Reading substitutions in a minibinder for the YbaL RCK domain

The binder covers a largely nonpolar patch where helices lie beside β-strands in the N-terminal RCK domain of YbaL, a putative cation/proton antiporter from Escherichia coli. Leucine, isoleucine and valine line the patch, with charged and polar side chains around it. All structures and outcomes described here are computed, and none comes from a binding experiment.

Target sequence: CNHALLVGYGRVGSLLGEKLLASDIPLVVIETSRTRVDELRERGVRAVLGNAANEEIMQLAHLECAKWLILTIPNGYEAGEIVASARAKNPDIEIIARAHYDDEVAYITERGANQVVM

Starting binder, 68 residues: DDDIQMEVLAFMIAFKFAAGKITEEQLKKFQKLMKKYEKEKKKGKKKSKKNRKKLLKKAIKLFKKIMN

Structure prediction before any mutation:
């Protein structure tokens, strides 16, 4: 509870995650790559293997009591789907998502993201 | 990679704003730099590389100033 949920631990996500860990922010990572999840777990970092669009995966990550949801996944449509689902389950969560195009920014914001990073 | 570093910095700024650690005015100053950076990215790699690094250095300096 009161942790940051970080979706994606690729090039951007891993650098961001390391900065959050260095700041003593409680962190749970959601990743679809077993390799990345295994590496995180070996370091003592909480990680859930699965797709963040899946409610069961978000339940395992304790979305209902998380303070921040940070989406570093590259697909803006997928991000918007996750944002809408997360906002429905946790109305107060701060959601920060990634987008590459201006129309994706509007789309993701309409779905409930607080901030969108380009 | 300057593009990756800028994106990570943008996420950190957004996170700090969400945590109440920076003001809306400070966020908007950073967002202006991001828009200039995105414009430089669209110009092409060879011409814009020097300008993109210059903008990244300005953004890092702004971030450090905000955090101090």

The binder's first helix lies across the patch. Its Phe11 nestles among target residues including Val12, Leu16, Ile70 and Ile96, while its Phe15 meets target Leu20, Ile25 and Trp68. Every substitution is in the binder, and each mutant is made from and compared with the best design so far.

Q: How does the starting design respond to Ile4→Tyr with Ala19→Ile?

A: The mutant is inferior by the score. Binder Ile4 rests against target Arg11 and Val12; tyrosine hydrogen-bonds to Arg11 and reaches Leu15 but leaves Val12. Binder Ile19 firms up a faint contact with target Trp68. Added contacts evidently need not improve a design.

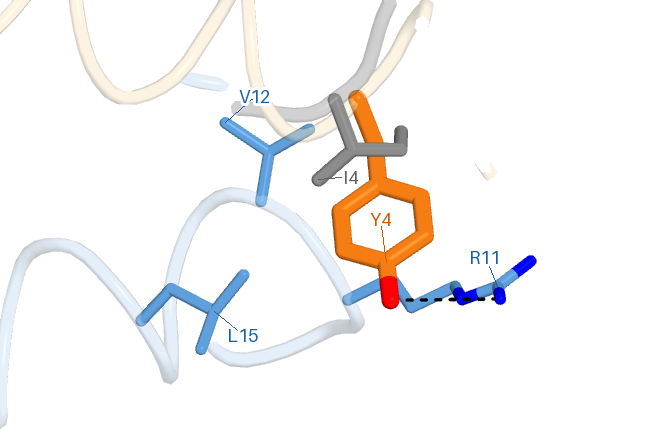
Ile4→Tyr beside target Arg11, Val12 and Leu15, with the old side chain gray, the new one orange and target residues blue. Each close-up shows one of several predicted models, with close polar atoms joined by dashes; the text follows the consensus of the predictions, so the two can differ.

Q: What follows from Ile4→Glu with Phe30→Leu?

A: This pair is probably disfavored by the calculation. Glutamate forms a salt bridge with target Arg11 but gives up Val12, and binder position 30 has no lasting target contact either way. An exposed charge pair may be poor compensation for nonpolar packing.

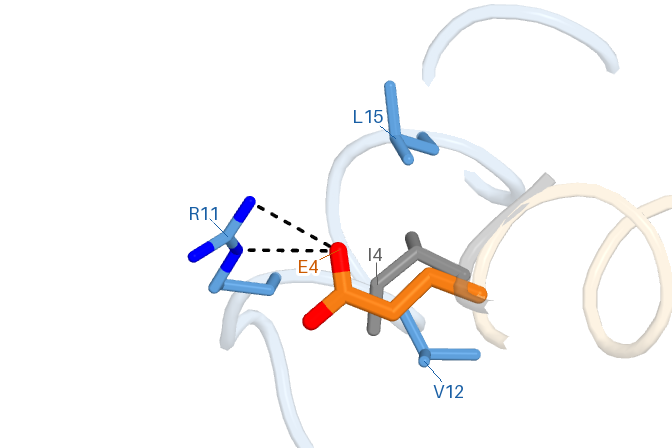
Ile4→Glu near target Arg11, Val12 and Leu15.

Q: How do Ala10→Tyr and Ala18→Tyr fare?

A: They are disfavored. Binder Tyr10 hydrogen-bonds to target Gln115, and binder Tyr18 to the backbone of target Asn114. However, binder Ala14 loses its backbone hydrogen bond to target Gln115, suggesting that the two rings disturb how the helix sits.

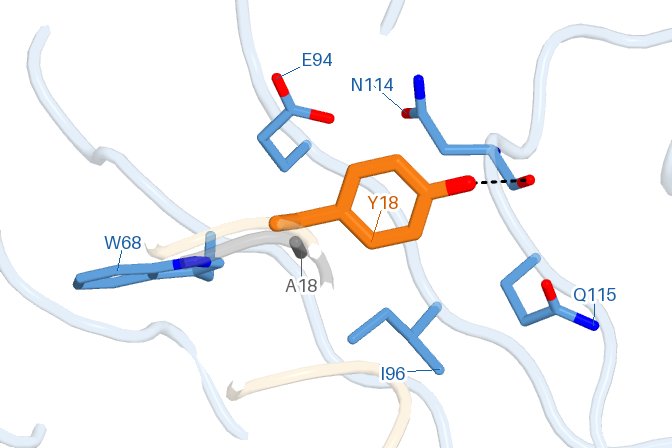
Ala18→Tyr with target Glu94, Asn114 and Gln115.

Q: What is the effect of Met12→Gln with Ala19→Tyr?

A: The result is inferior by the score. Binder Met12 touches target Leu16 and Lys19, whereas glutamine keeps only Lys19. Binder Tyr19 gains packing against target Ile25 and Trp68, but this may not offset placing a polar amide beside a leucine.

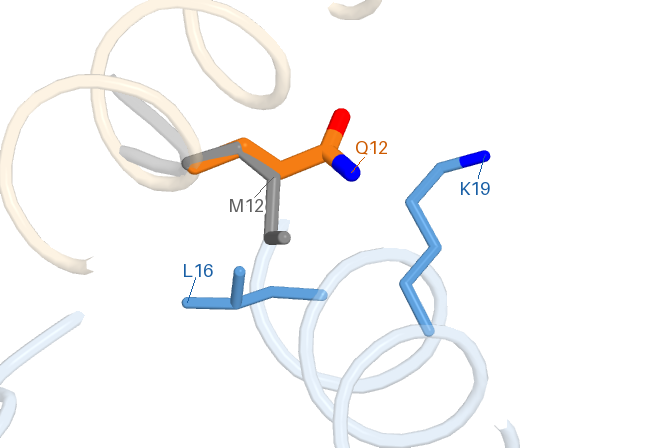
Met12→Gln beside target Leu16 and Lys19.

Q: What happens with Ala14→Tyr and Ala18→Ser?

A: The calculation favors this mutant, which becomes the best design so far. Binder Tyr14 lacks alanine's backbone hydrogen bond to target Gln115 but spreads over Ile96, Gln115 and Val117. Binder Ser18 stays against target Glu94 and adds a hydrogen bond to Trp68. A broad ring on the strands and a small hydroxyl nearby are both plausible gains, though this mutant cannot separate them.

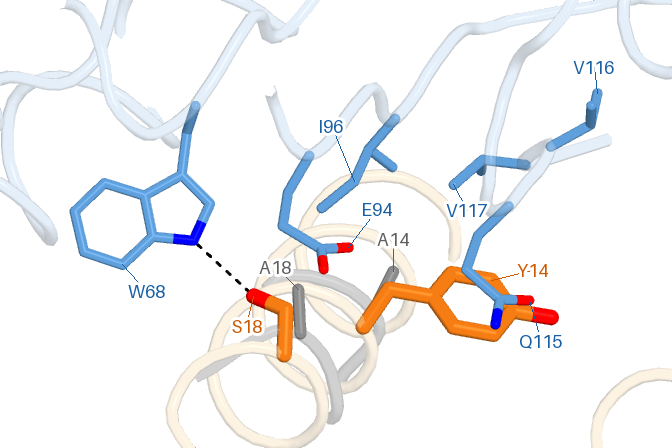
Ala14→Tyr and Ala18→Ser with target Trp68, Glu94, Ile96, Gln115 and Val117.

Q: How does Glu38→His with Arg52→Ala compare?

A: It is probably inferior by the score and is not kept. In the binder's second helix, His38 trades glutamate's packing against target Met118 for a hydrogen bond to that residue's backbone. Binder position 52 has no stable target contact. These contacts do not clearly explain the result.

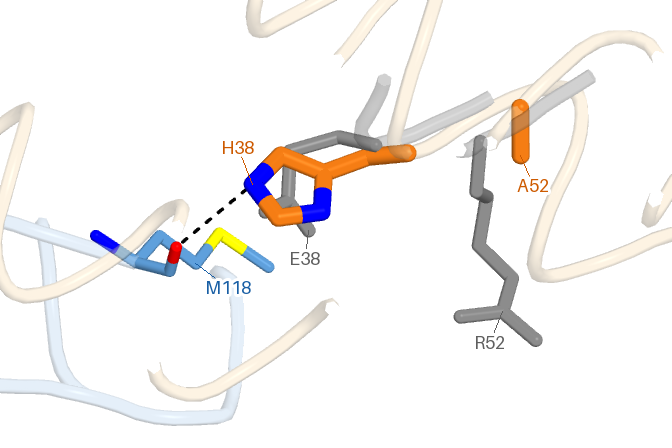
Glu38→His and Arg52→Ala, with target Met118.

Q: What comes of Glu7→Thr with Tyr14→Met?

A: The score is essentially level, so the pair is not adopted. Binder Thr7 keeps target Val12 but loses glutamate's contact with Val117 and its salt bridge to Arg98. Binder Met14 still covers target Ile96 and Gln115, though not Val117. Methionine may be a passable substitute for the ring, or the two effects may cancel.

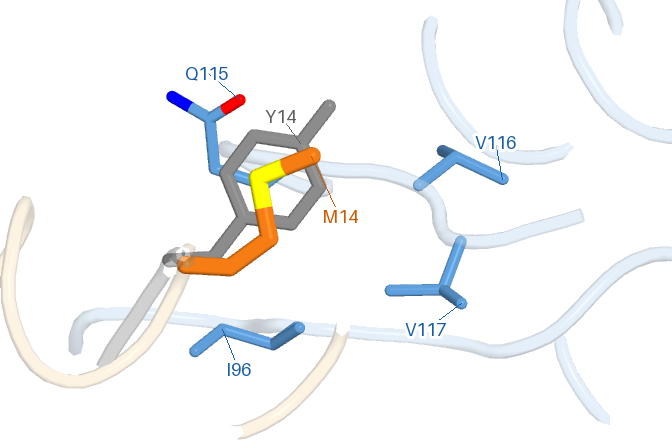
Tyr14→Met over target Ile96, Gln115 and Val117.

Q: How does the design respond to Met12→Glu with Lys41→Leu?

A: The calculation disfavors it. Binder Glu12 forms a salt bridge with target Lys19 but leaves Leu16, while binder position 41 loses only a glancing contact with target Met118. As with glutamine, a polar group at position 12 seems a poor match for the leucine.

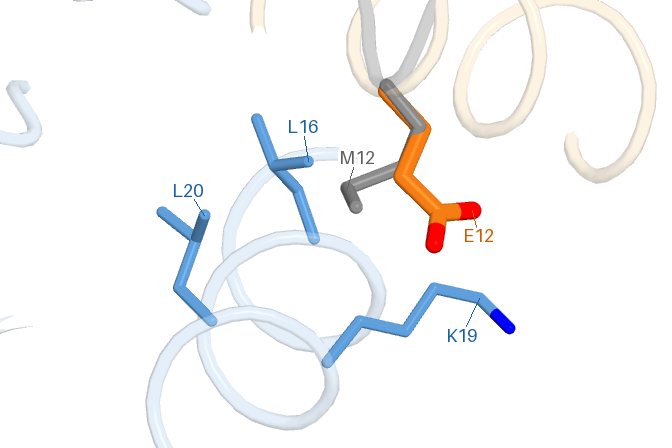
Met12→Glu near target Leu16, Lys19 and Leu20.

Q: What results from Glu7→Thr with Glu38→Gln?

A: This mutant is slightly superior by the score, and both substitutions are carried forward. Binder Thr7 again keeps target Val12 without bridging to Arg98, so that salt bridge appears dispensable. Binder Gln38 retains packing against target Met118 and adds a hydrogen bond to its backbone. An amide can donate such a bond, unlike a charged carboxylate, which may contribute to the small gain.

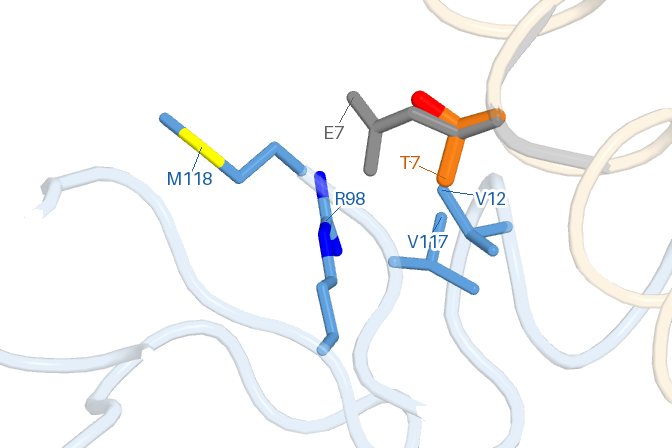
Glu7→Thr among target Val12, Arg98, Val117 and Met118.

Q: What do Asp1→Ser and Lys29→Ala do?

A: They leave the score about where it is and are not kept. Serine gives up the salt bridge from binder Asp1 to target Arg11, and binder position 29 has no regular partner on the target. A charge pair at the chain's end probably contributes little.

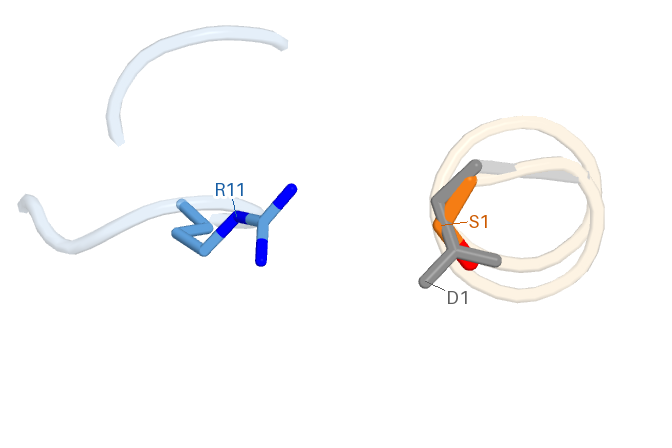
Asp1→Ser beside target Arg11.

Q: How do Glu24→Lys and Gln26→Glu fare?

A: The calculation is roughly indifferent, and the best design so far stands. Both positions lie in the binder's second helix without persistent target contacts, which likely explains why their charges matter little.

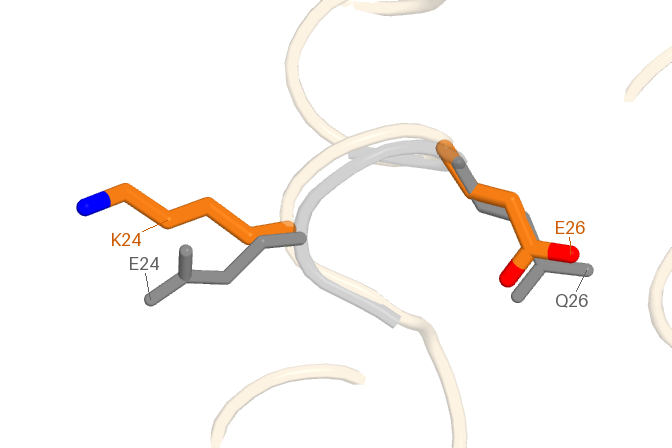
Glu24→Lys and Gln26→Glu, with no target residue near enough to draw.

Q: What is the effect of Ile4→Asp with Val8→Ile?

A: The pair is inferior by the score. Binder Asp4 adds a salt bridge to target Arg11, and binder Ile8 touches the same residues as valine: target Val12, Leu15, Leu16 and Lys19. Meanwhile binder Phe11 loses target Val12. Either the loss of nonpolar bulk at position 4 or crowding at position 8 could be responsible.

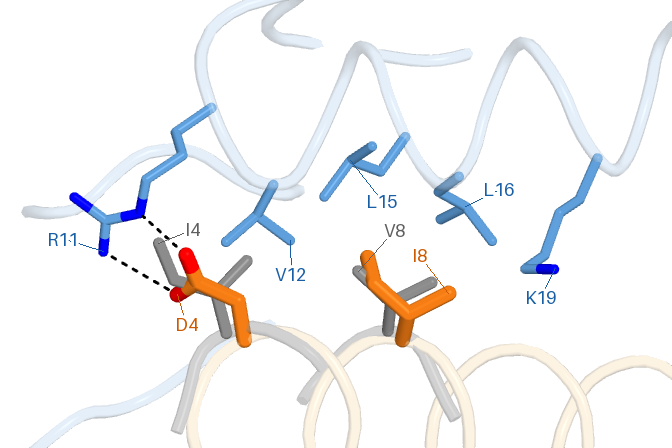
Val8→Ile and Ile4→Asp with target Arg11, Val12, Leu15, Leu16 and Lys19.

Q: What happens with Tyr14→Asp and Ser18→Arg?

A: This mutant is strongly disfavored. Binder Asp14 loses target Val117 and puts a charge against nonpolar Ile96. Binder Arg18 forms a salt bridge with target Glu94 but forfeits serine's hydrogen bond to Trp68. Stripping water from a carboxylate and accommodating a long arginine may both be costly.

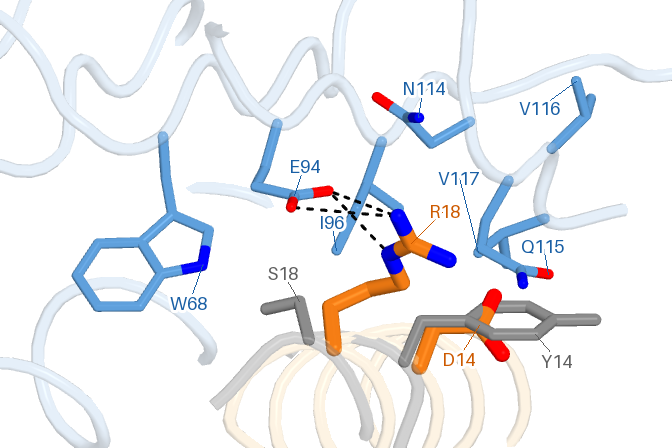
Tyr14→Asp and Ser18→Arg with target Trp68, Glu94, Ile96, Gln115 and Val117.

Q: How does Ile4→Asp with Met12→Leu compare?

A: By the score, it is inferior. Binder Asp4 again pairs with target Arg11, while binder Leu12 preserves methionine's contacts with target Leu16 and Lys19. Suspicion falls on the aspartate, which also appears in the disfavored Val8→Ile mutant, although it is not tested alone.

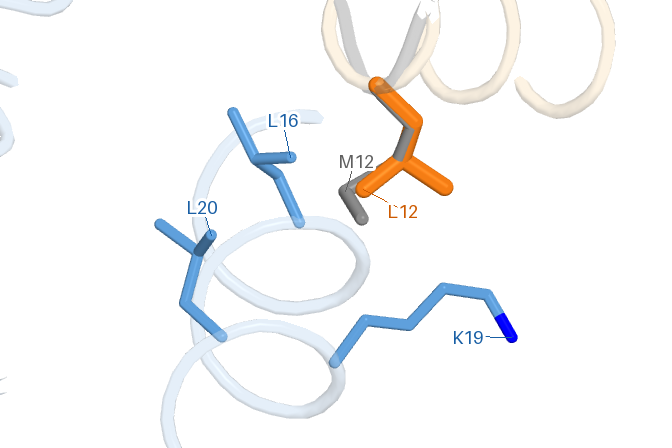
Met12→Leu near target Leu16, Lys19 and Leu20.

Q: What follows from Thr7→Glu with Tyr14→Ala?

A: Restoring these starting residues is disfavored by the calculation. Binder Glu7 regains the salt bridge to target Arg98, and binder Ala14 regains the backbone hydrogen bond to target Gln115. Yet they lose contact with target Val12 and Val117, respectively, suggesting that nonpolar coverage is worth more here.

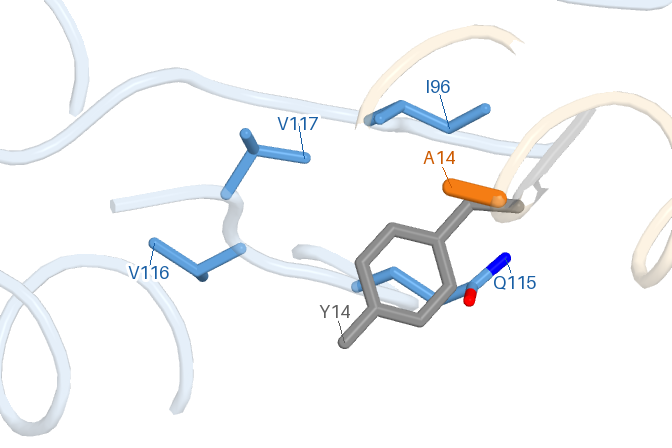
Tyr14→Ala over target Ile96, Gln115 and Val117.

Q: What comes of Asp1→Ser with Tyr14→Gln?

A: The mutant is inferior by the score. Binder Ser1 again drops the salt bridge to target Arg11, and binder Gln14 touches target Ile96 and Gln115 but not Val117. Since Asp1→Ser makes little difference in its other pairing, replacing the ring with a polar side chain is the likelier cause.

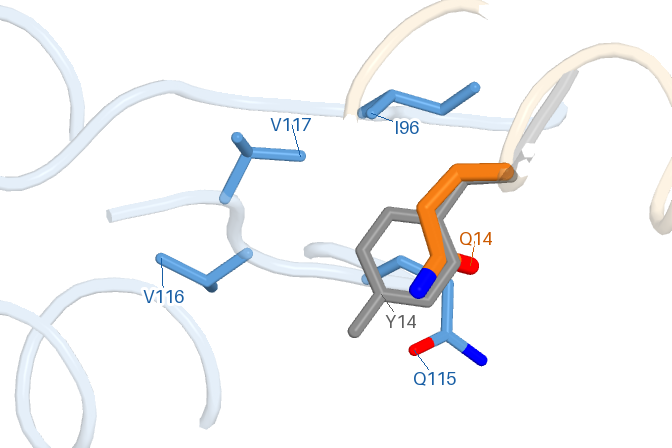
Tyr14→Gln over target Ile96, Gln115 and Val117.

Q: How do Ala10→Gly and Met12→Leu fare?

A: The calculation favors them, and both are kept. Binder Leu12 holds target Leu16 and Lys19 as methionine does, while binder Gly10 largely withdraws from target Val117. Elsewhere, binder Thr7 gains a hydrogen bond to the backbone of target Met118, and binder Tyr14 leaves target Val117 to touch and hydrogen-bond with Glu94. Glycine usually destabilizes a helix, but removing a methyl group may let this one settle differently. Leucine's lower flexibility could also help, so the credit cannot be assigned.

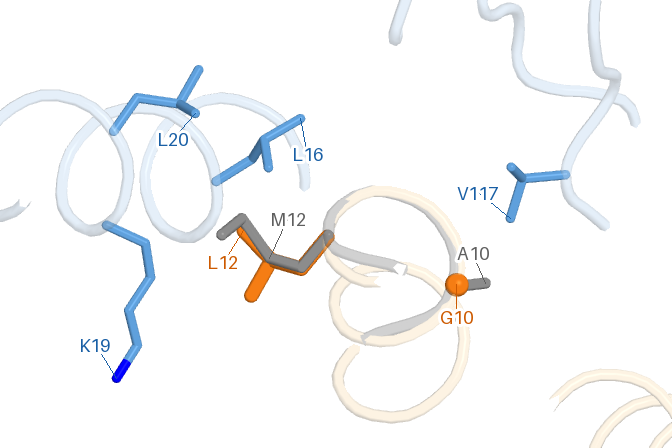
Met12→Leu and Ala10→Gly with target Leu16, Lys19, Leu20 and Val117.

This last mutant is the best design overall, far superior to the start by the score, and its interface is predicted with confidence. It carries Glu7→Thr, Ala10→Gly, Met12→Leu, Ala14→Tyr, Ala18→Ser and Glu38→Gln.

Final binder: DDDIQMTVLGFLIYFKFSAGKITEEQLKKFQKLMKKYQKEKKKGKKKSKKNRKKLLKKAIKLFKKIMN

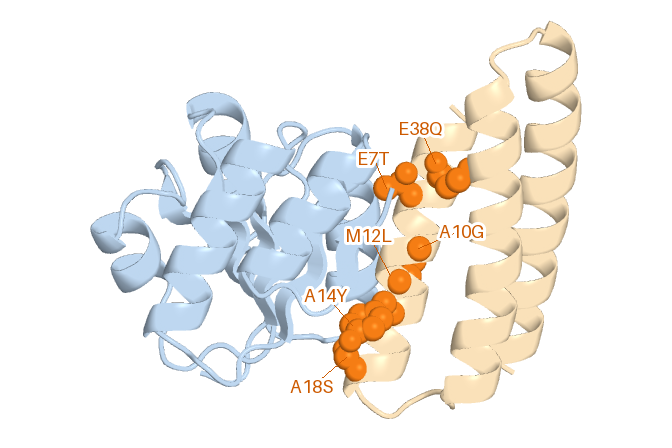
The final complex, with the target pale blue, the binder pale orange and side chains that differ from the start as orange spheres.

For this target, the predictions favor a helix with a continuous nonpolar face. Binder Phe11 and Phe15 fill the hydrophobic center, although their importance is inferred from contacts alone. Along the target's helical side, the favored binder has Ile4 against target Val12, Val8 against target Val12 and Leu15, and a nonpolar residue such as leucine at position 12 against target Leu16. Over the strands, the predictions favor a large, mostly nonpolar side chain at binder position 14, with tyrosine covering target Ile96, flanked by small residues at binder positions 10 and 18.

Around this core, the favored design uses neutral hydrogen-bonding groups: binder Ser18 reaches target Trp68, and binder Thr7 and Gln38 reach the backbone of target Met118. Binder Lys42 also forms a salt bridge with target Asp102, whose value is untested. Because substitutions come in pairs, advice on single positions remains an inference. The predictions nonetheless argue against polar replacements for Ile4, charged or amide side chains at binder positions 12 and 14, bulky residues at position 18, and any salt bridge gained at the expense of nonpolar packing.